# Editing a minibinder against a TIC 32-like dehydrogenase

Let's begin with the surface the binder covered: a stretch of helices and loops, rich in aromatic and aliphatic side chains and dotted with positive charges. It belonged to short-chain dehydrogenase TIC 32, chloroplastic-like, from Mesangiospermae.

Here is the target: MWWPFSRKEKEGSGFSSSSTAEEVTEGIDGTALTAIVTGASSGIGAETTRVLAMRGVHVIMGVKNMNAAKNIKETILKGIPSAKVDAMELDLSSMTSVRKFASEFISSSLPLNILINNAGIFGTPFMLSEDNIELQFATNHIGHFLLTNLLLDTMKKTTHESKKQGRIVNVSSQGHQFTYREGILFDKLNDQSSYQAFRAYGQSKLANILHANELARRLKEDGVDITANSLHPGAIATNIHRYNSVLTGLPGVVKKLLSYVVKNVQQGAATTCYVALHPQVRGISGEYFADSNIAKANSQGRDIDLAEKLWDFSMNLTK

And the starting binder, with 63 residues and three helices: SMTFEDVKAIVRKLAEEDGEKAKAYKQFLKDAEELREEEAKTPEAQKILIDFFVDQLISLMNQ

The two are predicted to dock like this:
Amino acid sequence: MWWPFSRKEKEGSGFSSSSTAEEVTEGIDGTALTAIVTGASSGIGAETTRVLAMRGVHVIMGVKNMNAAKNIKETILKGIPSAKVDAMELDLSSMTSVRKFASEFISSSLPLNILINNAGIFGTPFMLSEDNIELQFATNHIGHFLLTNLLLDTMKKTTHESKKQGRIVNVSSQGHQFTYREGILFDKLNDQSSYQAFRAYGQSKLANILHANELARRLKEDGVDITANSLHPGAIATNIHRYNSVLTGLPGVVKKLLSYVVKNVQQGAATTCYVALHPQVRGISGEYFADSNIAKANSQGRDIDLAEKLWDFSMNLTK
Amino acid sequence: SMTFEDVKAIVRKLAEEDGEKAKAYKQFLKDAEELREEEAKTPEAQKILIDFFVDQLISLMNQ
């Protein structure tokens, strides 16, 4: 006896790696929604902000460089005069800055429908934050963990009053696969002798996935209409042609790099905007996305016990 | 397609030509070689790792 193994094809969203943020949000009305986007002063964060604002979302940019954010806001307003975009200072490596940001946002009495934890740093030498936490983990994970916790009550109130599902979106990376063998170095987080910059980045990006998964489980258990998902945006190539003159001694290798399948910024923001706003993602929580579709993290990113342990560890660090 | 030797050649050239980022490119090369030695044990792992290195290299170039 053989039952036909019918693995239901994951129905594609209708989008691909070449889809842009504008394409994946076409026709969606984001009027009356408020979003926070961290790391919004450049790259994917800036394009995410622009497209959400194009769809009528009020976007608060959480940025370390306020002058860069002002320039982004001005550029957006020139193209979309009706856009609602504001900036607030946020240094995710500093829990003091995160608490100040959250306090000021709450005091503004703005609603919060969408939280996009997009900011990140890569490849620093071994360094500790002002809070004595290894800098990539502090910035990429702990800062966002604290920010999310501080804003969660505002998001719960907003979803209850507006009857619109809240969405928390953690931007991770394919690099999460290259974390330490242990996944997270709980006992050796700040141990310089164990530090490898690429693995510490991978650790922080694995933490982005685990955080979203554990948060999704807790919100579901509590009956809260807020989803939490993670994603990777792919490899983003901007301004790469300006290096042609620098790389003139390597014409064969330059051709390989230029023909390499990478995204532009508009394509790089697509998955974030899809998860943040698209009706197809309504009710989907605890998932990992790529190319505007559900994807699969590595086995550590799907480890329920690791996610719970990370949550408790992060709660202790953010007391 | 892209190989580890291709990535290394690009990084070395950038380290020579971009004085402001020379230290960052040299550190990138050192860290990438360490990770490759530990992780690139199968053809599948090599491909994933090259994709990761290209992604991070492009990010560094655009800073």

Every structure and outcome I'll describe was computed, and none came from an assay. A script made the edits, each time on the best design so far, which I'll call the incumbent. Residues numbered above 63 are always the target's, and the others I mention are the binder's.

## 1. K21F and N62W

With K21F and N62W in place, the binder was predicted to bind far worse. Its loop residue Lys21 had sat near the like-charged target Arg242, while Asn62, on helix 3, had hydrogen-bonded to Thr238. Losing those bonds may have outweighed any relief from repulsion, but the variant could not be placed reliably.

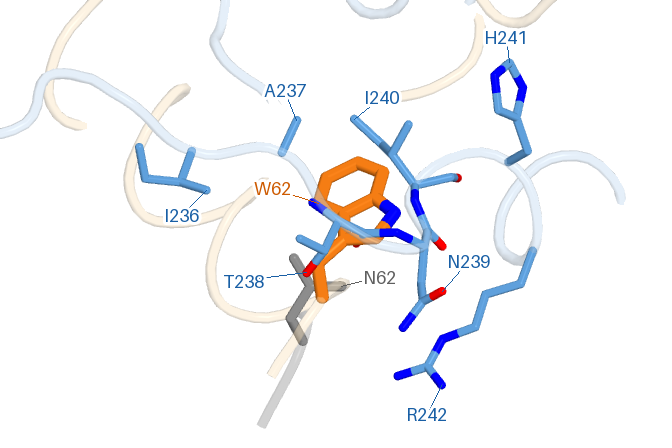
N62W overlaid on the earlier pose, with the old side chain gray, the new one orange, and target residues, including Thr238, blue. In every panel, a dashed line is a polar contact in that particular model; the text follows the consensus of the predictions, so the two can differ.

## 2. I58L

The predicted interface for I58L was about as good as the incumbent's. On helix 3, Ile58 had rested against target Ile240. Leucine kept that contact and added Ala237, apparently an even hydrophobic exchange, so the starting design stayed.

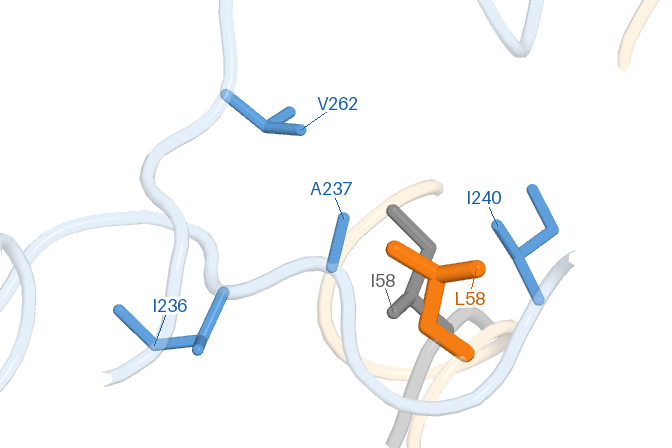
I58L beside target Ala237 and Ile240.

## 3. F53G

For predicted binding, F53G was very harmful. The binder's Phe53 had packed against target Phe198, whereas glycine made no lasting contact, and helix 1 also lost touch with Leu247. Removing the ring probably left a cavity and loosened helix 3.

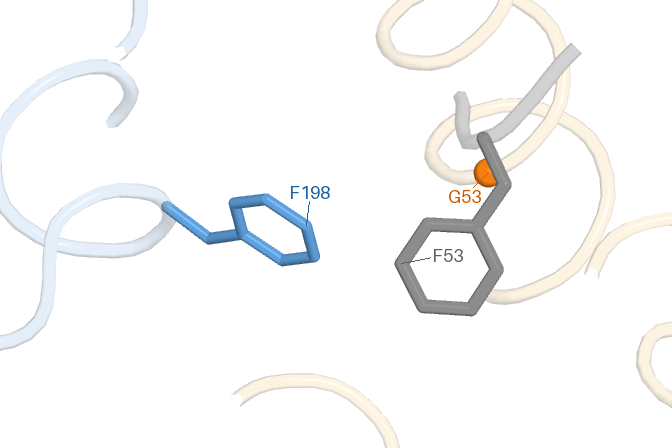
F53G beside target Phe198.

## 4. L14E, D31L and E34V

With L14E, D31L and E34V, modelled binding was far worse. The binder's Leu14 had lain against Tyr243 and Leu247, Asp31 had met Gln196 and Phe198, and Glu34 had grazed Gln196. A charge facing that hydrophobic patch could be costly, but with three edits and no trustworthy pose, I can't assign blame.

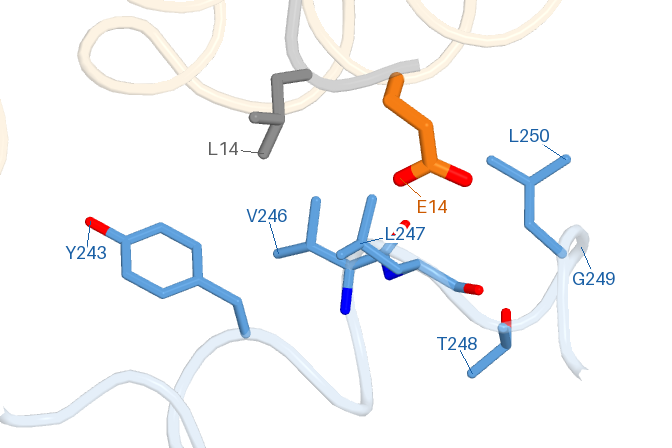
L14E overlaid on the earlier pose, near target Tyr243 and Leu247.

## 5. F28S and E39D

The computed interface for F28S with E39D was far poorer than the incumbent's. On helix 2, Phe28 had touched target Phe122 and Phe198, while Glu39 had met Phe178 and formed a salt bridge with Arg199. No dependable placement emerged, so lost aromatic packing and a shorter acid both remained suspects.

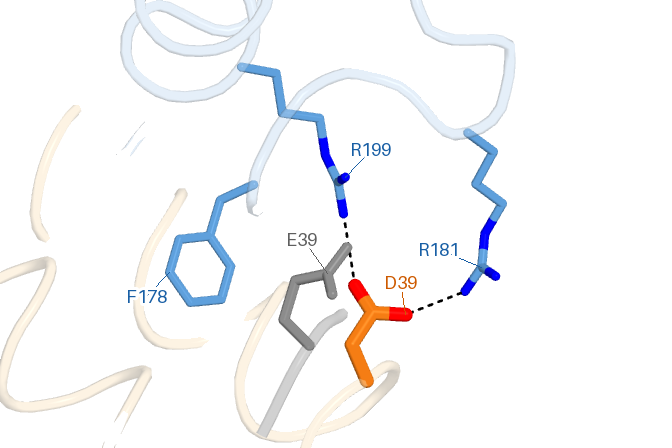
E39D near target Phe178, Arg181 and Arg199.

## 6. A32T and L35F

For predicted binding, A32T with L35F was harmful. Both helix 2 positions kept their partners: Phe198 for position 32, and Phe178, Phe198 and Arg199 for position 35. The contacts didn't explain the decline, though the larger side chains may have crowded this face.

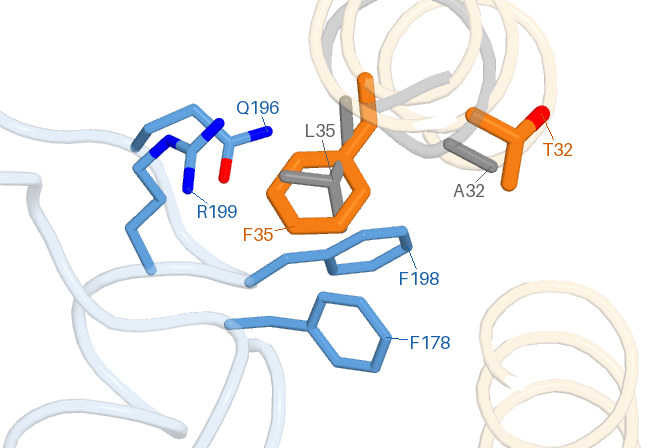
L35F and A32T near target Phe178, Phe198 and Arg199.

## 7. I10M and L14I

Carrying I10M and L14I, the binder was expected to bind about the same. Both helix 1 positions still touched target Leu247, although position 10 lost Leu257 and position 14 lost Tyr243. This patch seemed to accept other aliphatic shapes. The starting design remained the incumbent.

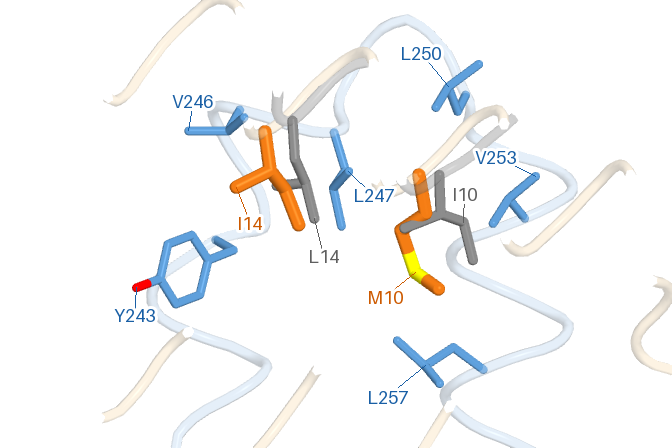
I10M and L14I near target Tyr243, Leu247, Val253 and Leu257.

## 8. Q56K

The predicted interface for Q56K was better than the incumbent's. On helix 3, Gln56 had nestled against target Phe122 and Tyr201. Lysine kept both and added a hydrogen bond to Tyr201. Why might that help? Its long hydrocarbon stem can lie along rings while its amino group reaches a hydroxyl. Q56K was carried forward.

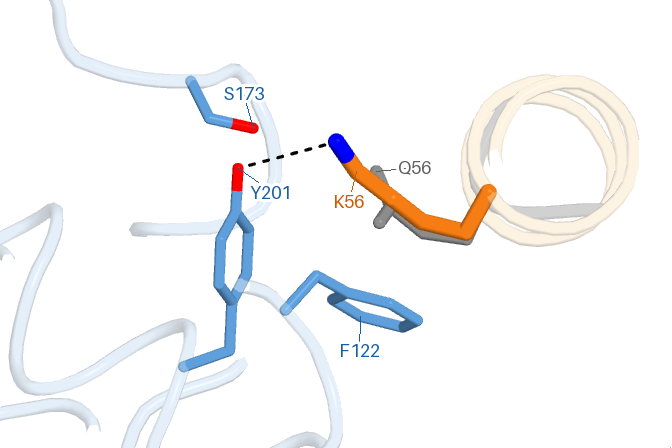
Q56K beside target Phe122, Ser173 and Tyr201.

## 9. L14Y, F28I and K56M

For modelled binding, the combination of L14Y, F28I and K56M was very damaging. Binder positions 14 and 28 lost their steady hold on the target, and Met56 kept Phe122 but lost Tyr201, hydrogen bond included. All three helices gave up contacts, so any of these edits could have contributed.

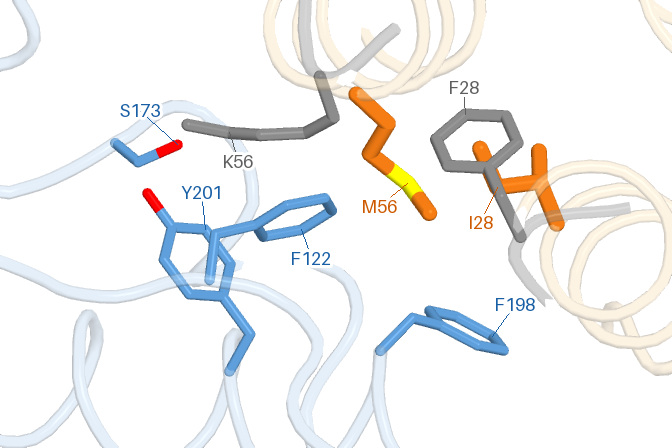
K56M and F28I near target Phe122, Phe198 and Tyr201.

## 10. A32G

With A32G in place, predicted binding was about unchanged. The binder's Ala32 had set its methyl group against target Phe198, which glycine only brushed. That small contact appeared dispensable, and the incumbent stayed.

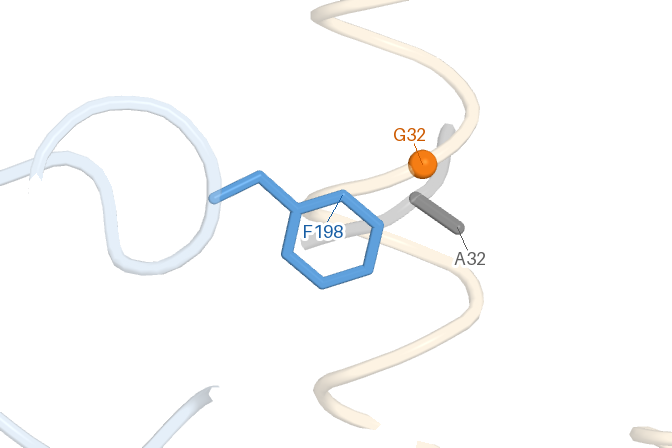
A32G beside target Phe198.

## 11. E34H and K56Q

The modelled interface for E34H with K56Q was worse than the incumbent's. Binder position 34 traded packing against Gln196 for a hydrogen bond, while Gln56 kept Phe122 and lost Tyr201. Given variant 8, I suspect the missing lysine, although the histidine wasn't tested alone.

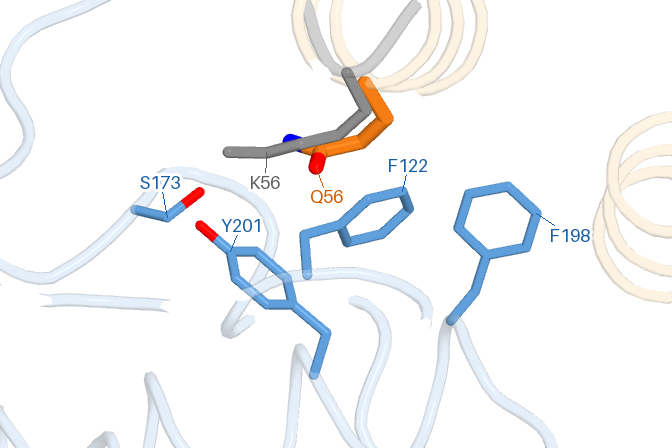
K56Q near target Phe122 and Tyr201.

## 12. E34S and F53Y

For predicted binding, E34S with F53Y was inconsequential, and neither was kept. Ser34 scarcely reached the glutamate's former partner, Gln196, while Tyr53 preserved the packing against Phe198. Compare the glycine in variant 3: keeping a ring at position 53 seemed to be what mattered.

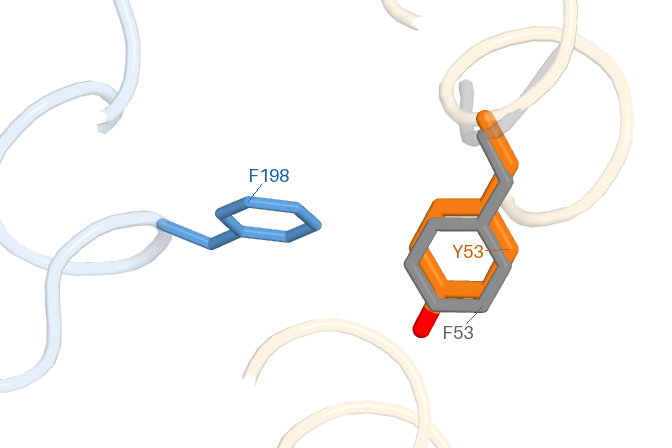
F53Y beside target Phe198.

## 13. A45R and D51V

With A45R and D51V on helix 3, the binder was predicted to bind better. Ala45 had lacked a steady partner, but arginine hydrogen-bonded to target Gln177 and lay against Phe178. Valine replaced Asp51's hydrogen bond to Tyr260 with packing. Either change could explain the gain, and both were carried forward.

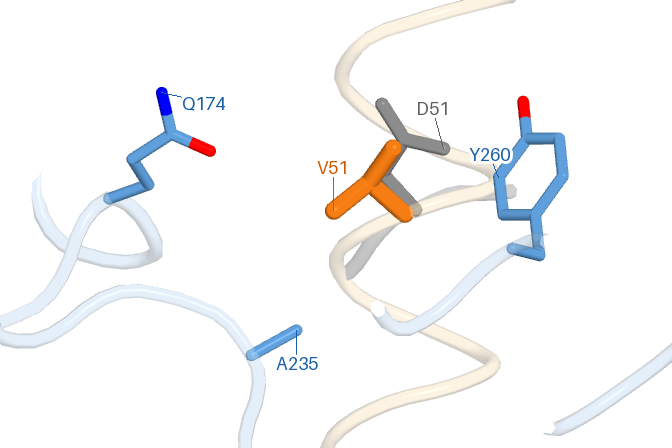
D51V near target Gln174, Ala235 and Tyr260.

## 14. E34K, I48A and V51N

The computed interface for E34K, I48A and V51N was better than the incumbent's. Lys34 settled against target Gln196, which glutamate had only skimmed in that incumbent. Ala48 largely gave up isoleucine's contact with Phe178, and Asn51, like valine, rested on Tyr260. These contacts offered no clear cause, and all three edits were kept.

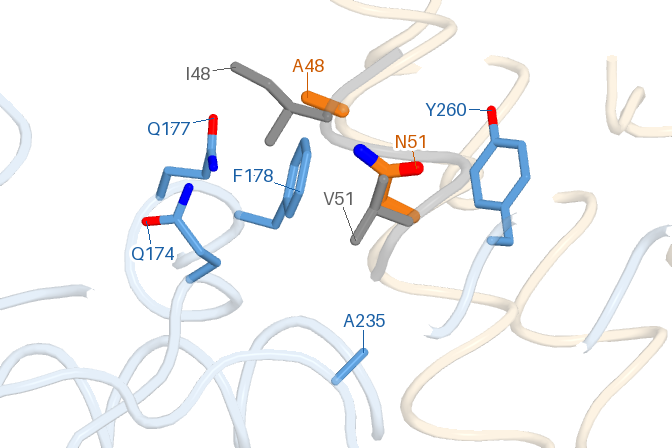
V51N and I48A near target Gln177, Phe178 and Tyr260.

## 15. E37G and E39D

For expected binding, E37G with E39D made little difference, and the incumbent held. Binder position 37 had no steady partner before or after. Asp39 lost glutamate's packing but retained the salt bridge to Arg199. That tolerance pointed toward F28S as the trouble in variant 5, although the surrounding sequence differed.

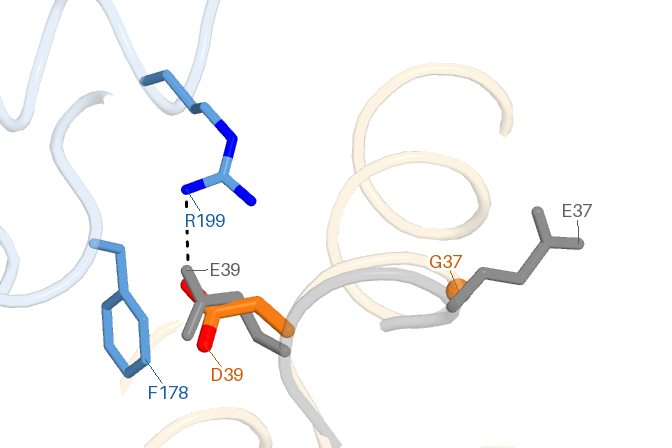
E39D and E37G with target Phe178 and Arg199.

## 16. E37G

With E37G alone, the binder was predicted to bind about the same. Neither glutamate nor glycine engaged the target from this helix 2 position, which probably explained the indifference. The edit wasn't kept.

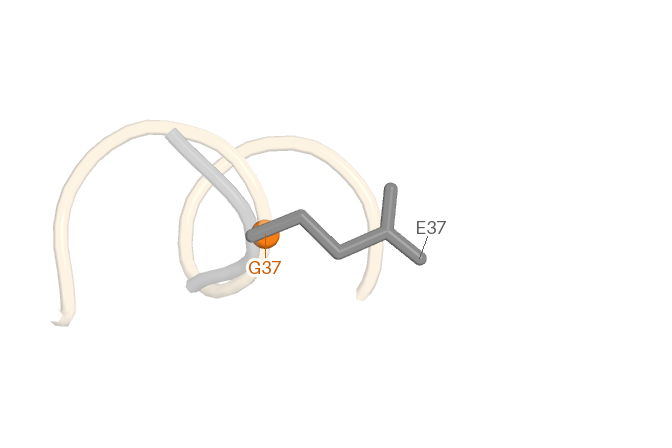
E37G, with no target residue near enough to draw.

## 17. I10L and I58L

The predicted interface for I10L with I58L roughly equalled the incumbent's. Binder position 10 shifted from Val253 and Leu257 to Leu250. Position 58 exchanged Ile240 for Ala235, Ile236, Ala237, Tyr243 and Val262, while Met2 and Asp6 lost packing against Lys256. Gains and losses may have cancelled, and the incumbent stayed.

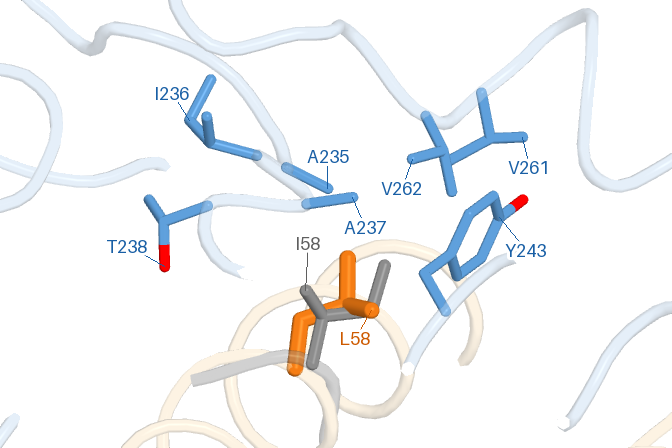
I58L near target Ala235, Ile236, Ala237, Tyr243 and Val262.

## What this target wants from a binder

The best design was variant 14, predicted to bind far better than the start, with a confidently modelled interface. Its net edits were E34K, A45R, I48A, D51N and Q56K.

Here is its sequence: SMTFEDVKAIVRKLAEEDGEKAKAYKQFLKDAEKLREEEAKTPERQKALINFFVDKLISLMNQ

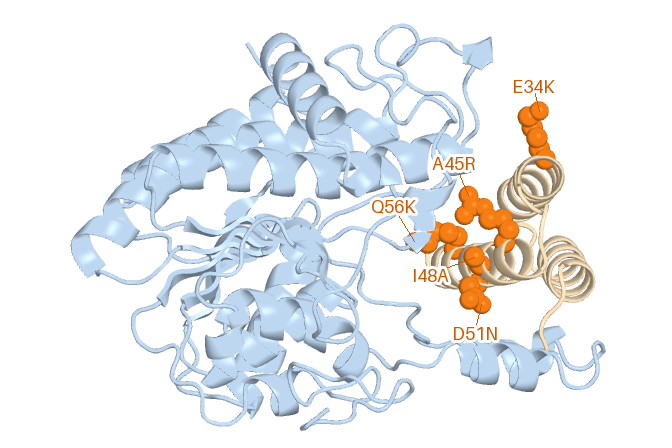
The final complex, with the target pale blue, the binder pale orange, and side chains that differ from the start as orange spheres.

So what should you take home? The predictions favored covering the target's aromatic cluster of Phe122, Phe178, Phe198 and Tyr201 with binder rings at positions 28 and 53, alongside the unedited Phe52. They favored lysine at 56, bonded to Tyr201, the only gain traced to a single edit. Arg45 and the trio of Lys34, Ala48 and Asn51 were favored only as parts of combinations.

Around that centre, the preferred models kept aliphatic side chains at binder positions 10, 14 and 58, an acid at 39 facing Arg199, and Asn62 bonded to Thr238.

Above all, the predictions argued against stripping the ring from position 53. More tentatively, because the edits came in groups, they argued against losing the ring at 28, putting a charge or a ring at 14, and adding bulk at 32, 35 or 62.